The surface this nanobody covers on an Actinomycetes glutaredoxin, a small thiol redox protein, combines a loop bearing tryptophan and cysteine, a helical stretch rich in small side chains, and neighboring loops with polar and hydrophobic groups.

Target: MKLRVFGSDWCRDCRRTKAQLDELGIAYEYLDVATDPALADEAETIAGRKNIPVVVYPDGSHQVEPSNAEVEAALKANGLL

Starting nanobody: QVQLQESGGGLVQPGGSLRLSCTASESIFNAYAIGWYRQISGKERELVARIITRDGKIDYSDSVKGRFTITRDNTKNTVYLQMNSLKRGDTAVYYCNAFDLEGTRFDAIWGQGTQVTVSS

In silico complex, binder last:
């Protein structure tokens, strides 16, 4: 149901995507992979590689290291914008 | 290949103490975070204690606060977990873990685990 973001505040791109979602007023669950190795394993499983951020949308699609434009497009596709 | 090497597990009576050691290569020892997790039989791994390398911040799980102490020895590239006032509920496999983050690339590096059994 809710948008999920796997990331870490030590990651600049994760902070940027988090800030984008905050500015747009999008509700999301932030899953900090640095605090929980199980979340790190899940992010790798979803993404197929060891990179963050990983954004998972309500429609089941995901993005890895997306640009702000790519996030915006996926939000529109999911009816969140 | 860089590894985490744990030692110090064993059998101890309730109320007893053990000290776990985790020795790493210099690069792994200086990862973003290094610490201890445990897996109680039938449960998911859970944080026990962790040190954030950059600022020295320490996180303890509520279940071990006041009883366990994590420390670093930079001269030996070793992290210790001093476990006091041990309870039967502390019985678990204890794992050393390092979390590395370089740009957007993360890596979670696990030791092999060391068994701690608290039993009379």
């Amino acid at each position: 149901m809710k948008l999920r973001v796997f990331g870490s505040d030590w990651c600049r791109d994760c902070r940027r995507t988090k800030a984008q979602l905050d500015e747009l007023g999008i509700a999301y669950e932030y899953l900090d992979v640095a605090t929980d190795p199980a979340l790190a394993d899940e992010a790798e499983t979803i993404a197929g590689r060891k990179n963050i951020p990983v954004v998972v949308y309500p429609d089941g699609s995901h993005q890895v290291e997306p640009s702000n434009a790519e996030v915006e497009a996926a939000l529109k596709a999911n009816g969140l914008l | 290949q860089v590894q985490l090497q744990e030692s110090g597990g064993g059998l101890v009576q309730p109320g007893g103490s053990l000290r776990l050691s985790c020795t790493a290569s210099e690069s792994i020892f200086n990862a973003y975070a290094i610490g201890w997790y445990r897996q109680i039989s039938g449960k998911e791994r859970e944080l026990v204690a962790r040190i954030i390398t950059r600022d020295g911040k320490i996180d303890y799980s509520d279940s071990v606060k006041g009883r366990f102490t994590i420390t670093r020895d930079n001269t030996k590239n070793t992290v210790y977990l001093q476990m006091n006032s041990l309870k039967r509920g502390d019985t678990a496999v204890y794992y050393c873990n390092a979390f590395d983050l370089e740009g957007t690339r993360f890596d979670a590096i696990w030791g092999q685990g060391t068994q701690v059994t608290v039993s009379s």

All structures and binding effects here are computed predictions, not laboratory measurements. Numbering runs sequentially along each chain, without an antibody scheme. Residues belong to the binder unless marked "target". Each candidate is built from and compared with the incumbent, the best design so far.

## Candidate 1

In CDR3, F99 rests against target V33 and A34, and L101 against target W10, C11 and I52. What does F99E+L101P do?

Result: The modelled interface deteriorates sharply, and no reliable binding position emerges. Charge beside a hydrophobic patch and proline's backbone constraint are both plausible causes.

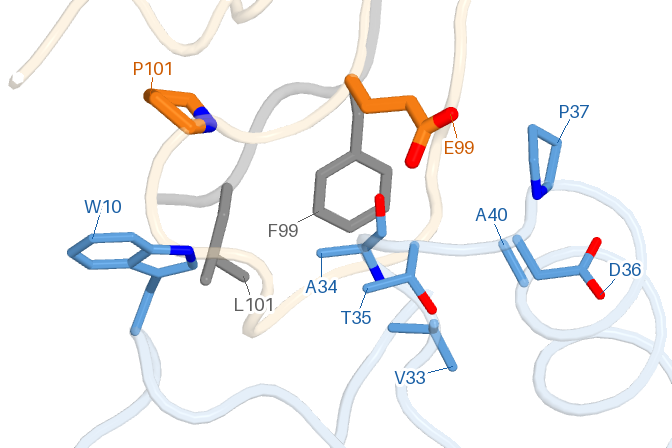
F99E+L101P is overlaid on the earlier pose near target W10, V33 and A34, with old side chains gray, new ones orange and target residues blue. In every panel, a dashed line is a polar contact in that particular model; the discussion ignores those that don't recur across predictions.

## Candidate 2

F106 contacts target A40, E44, K50, N51 and I52, while D107 forms a salt bridge with target K50. How does F106Y+D107E fare?

Result: Predicted binding is essentially unchanged, so the incumbent stays. Y106 adds hydrogen bonds to the backbone of target A40 and E44, and E107 keeps the salt bridge. The new bonds may merely repay the cost of burying a hydroxyl.

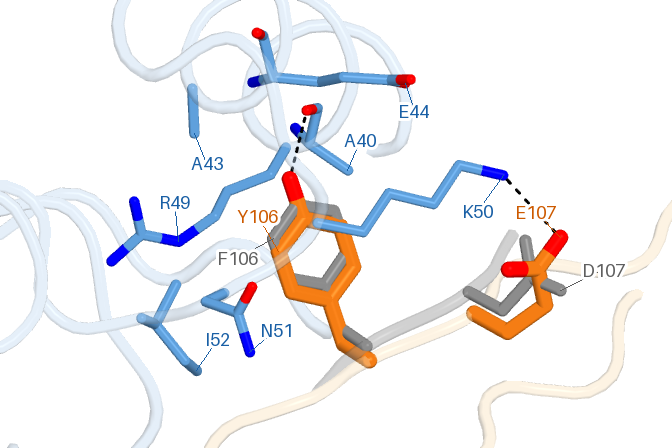
F106Y+D107E is shown with target A40, E44 and K50.

## Candidate 3

T104 touches target D13 and hydrogen-bonds to target N51, E65 and the I52 backbone. A108 has no steady contact. What follows from T104S+A108N?

Result: Predicted binding is improved, and both mutations carry forward. S104 keeps the bonds to target I52 and E65. N108 lies against target P37 and A40 and hydrogen-bonds to target D41 and the P37 backbone. This extra reach may help, though neither mutation is tested alone.

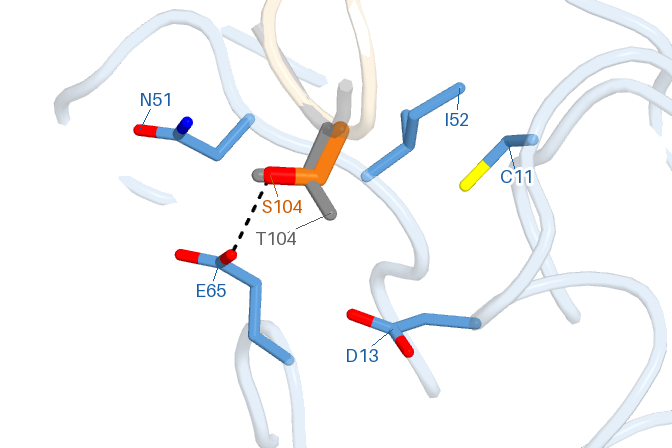
T104S is shown with target N51, I52 and E65.

## Candidate 4

S104 bonds to target I52 and E65, and D107 pairs with target K50. What happens with S104W+D107Y?

Result: The candidate ranks far lower, without a dependable pose. Tryptophan may crowd a polar site, and tyrosine cannot form the salt bridge.

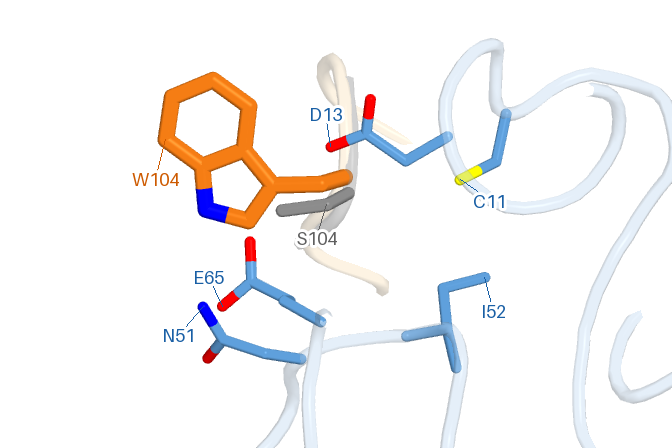
S104W is shown with target D13, I52 and E65.

## Candidate 5

A33 in CDR1 makes no lasting contact, while R50 in CDR2 hydrogen-bonds to the backbone of target A34. How does A33S+R50K compare?

Result: The modelled interface improves greatly, making this the incumbent. K50 keeps the bond, and S33 still has no steady contact. S104 gains a bond to target N51 and D107 settles against target K50, while N108 loses its hydrogen bonds. These shifts do not readily explain so large a gain.

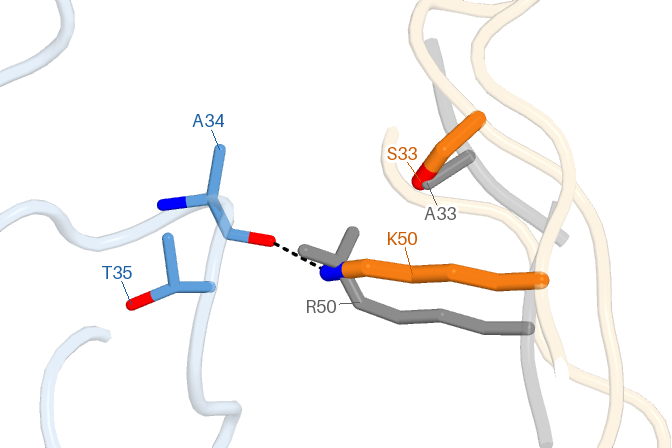
A33S+R50K is shown with target A34 and T35.

## Candidate 6

Y32 in CDR1 lies against target W10 and A34, and L101 against target W10 and I52. What does Y32F+L101F change?

Result: Predicted binding is greatly reduced. F32 only grazes target A34, and F101 keeps target W10 but loses target I52. A rigid ring may fit between them less well than leucine.

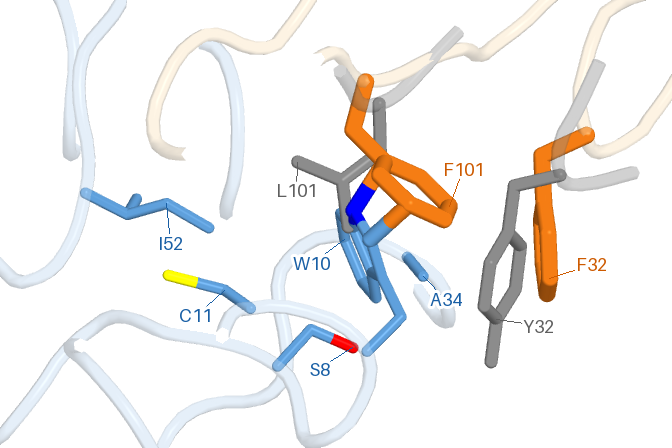
Y32F+L101F is shown with target W10, A34 and I52.

## Candidate 7

Y32 contacts target W10 and A34, while R105 only brushes target K50 and N51. Where does Y32F+R105Y rank?

Result: It ranks far lower. F32 keeps both contacts and Y105 leans on target K50, but L101 loses target I52 and S104 loses its bond to target N51. CDR3 may be seated less well.

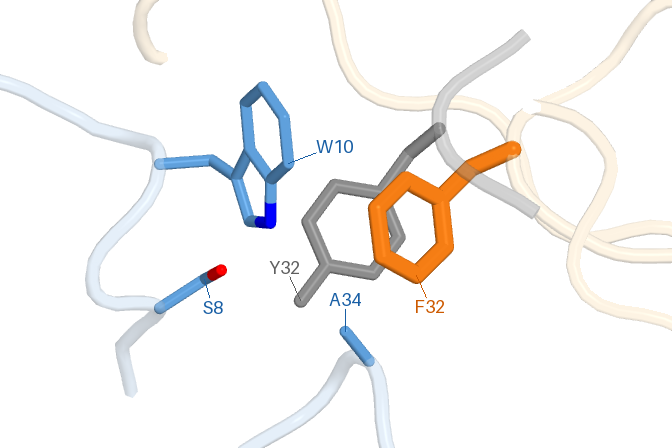
Y32F is shown with target W10 and A34.

## Candidate 8

Both Y32 and K50 reach target A34, and Y32 also touches target W10. What is the effect of Y32D+K50G?

Result: The pair is expected to hurt binding. D32 retains only target W10, and G50 has no steady contact. Losing both links to target A34 probably outweighs new packing elsewhere.

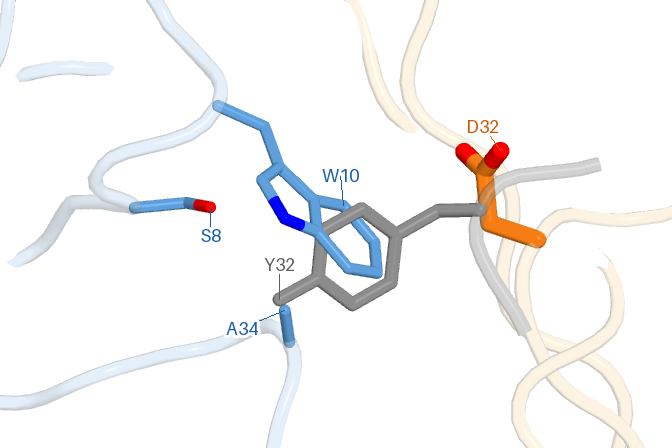
Y32D is shown with target W10 and A34.

## Candidate 9

R54 in CDR2 rests on target W10, and L101 spans target W10 and I52. How does R54V+L101V perform?

Result: The modelled interface deteriorates markedly. V54 loses its contact, and V101 touches only target W10. Both valines are probably too short.

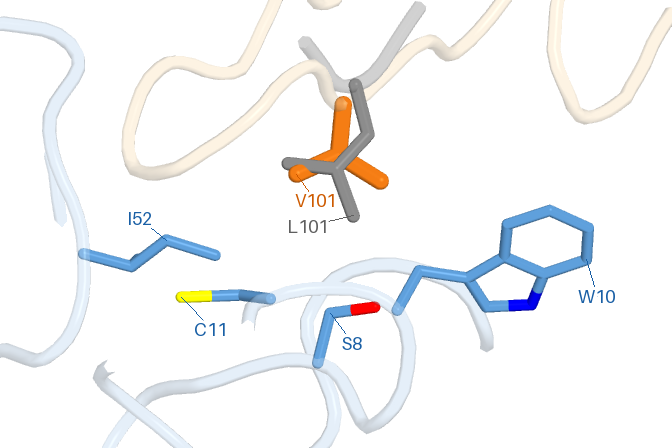
L101V is shown with target W10 and I52.

## Candidate 10

Y32 sits against target W10 and A34, and R105 skims target K50 and N51. What comes of Y32W+R105I?

Result: Predicted binding falls steeply. Both positions keep their contacts, but S104 loses its bond to target N51 and its packing against target E65. The cause is unclear, although an indirect shift in CDR3 is possible.

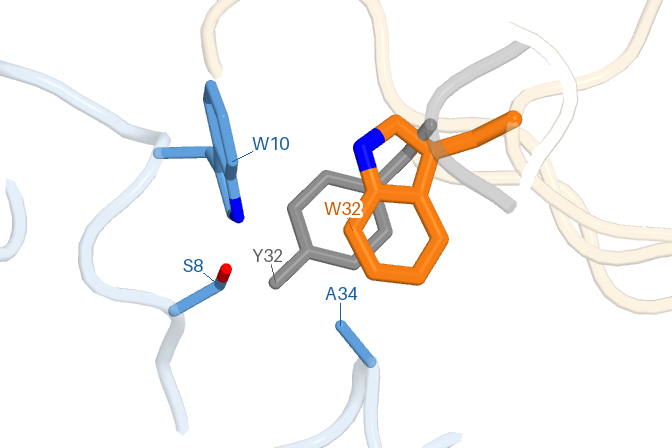
Y32W is shown with target W10 and A34.

## Candidate 11

L101 touches target W10 and I52, and S104 bonds to target N51, I52 and E65. How does L101I+S104R fare?

Result: This candidate ranks well below the incumbent. R104 forms salt bridges with target D13 and E65 but lacks the bond to target N51, and I101 loses target I52. Exposed salt bridges may be poor compensation for a snug fit.

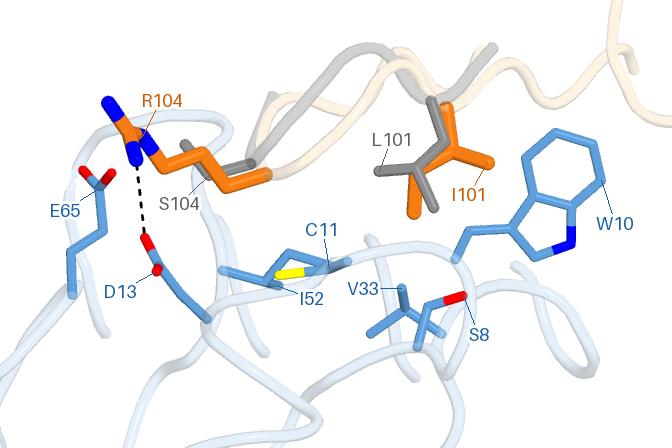
L101I+S104R is shown with target W10, D13, I52 and E65.

## Candidate 12

K50 bonds to the backbone of target A34, and R54 lies on target W10. What does K50R+R54K do?

Result: Predicted binding is reduced. Both contacts persist, although D107 stops packing against target K50. Lysine at 54 may cover the tryptophan less well than arginine's flat guanidinium group.

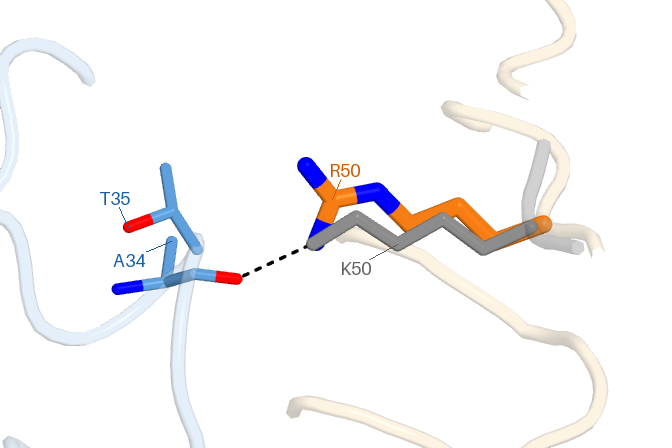
K50R is shown with target A34 and T35.

## Candidate 13

F99 covers target V33 and A34, and S104 bonds to target N51, I52 and E65. What follows from F99Y+S104T?

Result: The pair is expected to hurt binding substantially. Y99 and T104 preserve these contacts, and T104 adds target D13, so contacts do not explain the drop. The added hydroxyl at 99 may be poorly accommodated.

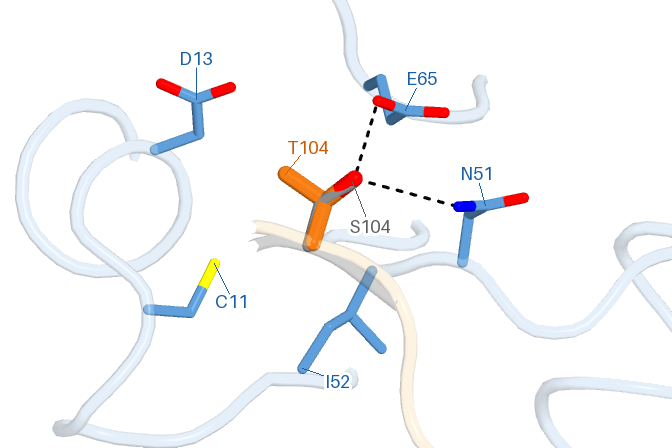
S104T is shown with target D13, N51, I52 and E65.

## Candidate 14

L101 meets target W10 and I52, while F106 lies among target A40, E44 and K50 to I52. How does L101I+F106Y compare?

Result: The modelled interface deteriorates greatly. I101 keeps both contacts and adds target C11, and Y106 again bonds to the target helix backbone, but S104 loses target N51. Since F106Y appeared in a neutral pair earlier, isoleucine's different branching is the likelier cause.

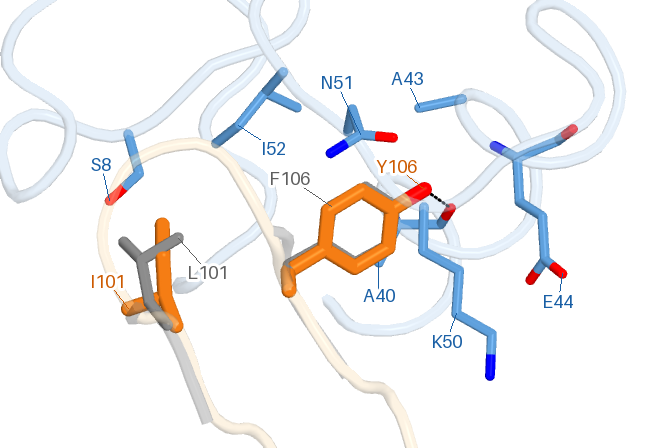
L101I+F106Y is shown with target A40, E44 and I52.

## Candidate 15

R54 contacts target W10, and F99 contacts target V33 and A34. Where does R54Y+F99T rank?

Result: It ranks much lower. Y54 still touches target W10, but T99 loses target V33 and L101 loses target I52. Threonine probably leaves the hydrophobic patch underfilled.

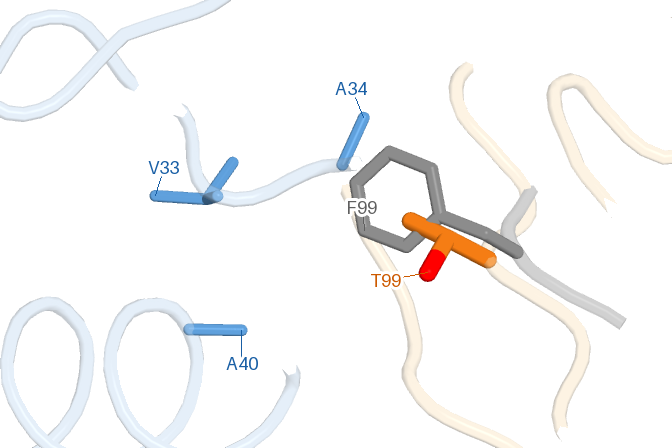
F99T is shown with target V33 and A34.

## Candidate 16

K50 bonds to the backbone of target A34, and S104 to target N51, I52 and E65. What happens with K50R+S104T?

Result: Predicted binding is about level, and the incumbent stays. R50 bonds to the backbone of target T35 instead, while T104 keeps serine's bonds and touches target D13. Restoring both starting residues costs little, hinting that A33S and A108N underlie the earlier gains. It also points toward R54K and F99Y in candidates 12 and 13.

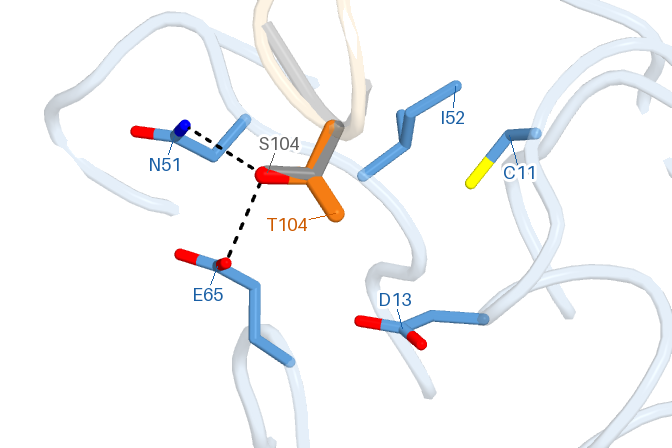
S104T is shown with target N51, I52 and E65.

## Candidate 17

Y32 rests on target W10 and A34, and G103 grazes target C11. What does Y32N+G103Q bring?

Result: Predicted binding is sharply reduced. N32 has no steady contact, Q103 gains none, and S104 loses its bond to target N51. Both the missing ring and the loss of glycine's flexibility could contribute.

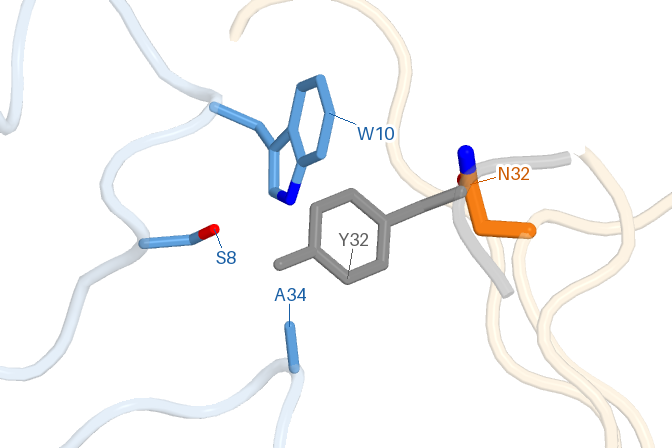
Y32N is shown with target W10 and A34.

## What the target favors

The best design is candidate 5, carrying A33S+R50K+T104S+A108N. It ranks far above the start, and its interface is predicted with confidence.

Final nanobody: QVQLQESGGGLVQPGGSLRLSCTASESIFNAYSIGWYRQISGKERELVAKIITRDGKIDYSDSVKGRFTITRDNTKNTVYLQMNSLKRGDTAVYYCNAFDLEGSRFDNIWGQGTQVTVSS

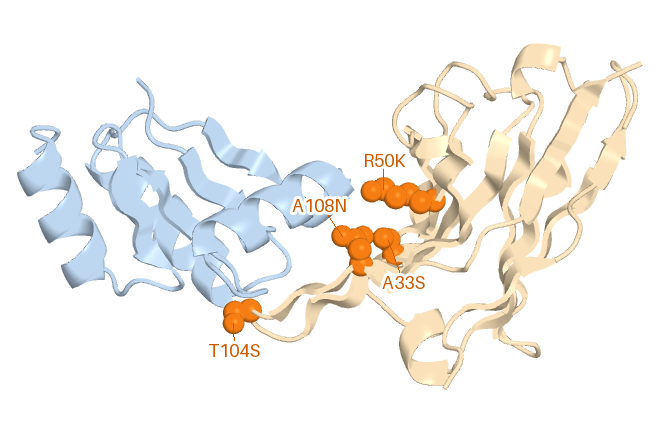
The final complex shows the target in pale blue and the binder in pale orange, with mutated side chains as orange spheres.

The predictions favor Y32, R54 and L101 around target W10, with the leucine also reaching target I52, and F99 over target V33 and A34. Every candidate altering one of these ranks lower, even with similar side chains, though mutations always come in pairs.

CDR3 forms backbone hydrogen bonds from position 104 to target I52 and from 106 to target K50. The models favor a small hydroxyl side chain at 104, an aromatic ring at 106 and an acid at 107 facing target K50. Lysine or arginine suits binder position 50. S33 and N108 are worth retaining, with N108 joining framework Y37 and W110 around target P37.

The predictions argue against bulk at 104, shorter or more polar residues at 99, and reshaping L101. Added salt bridges or hydrogen bonds alone do not ensure better predicted binding.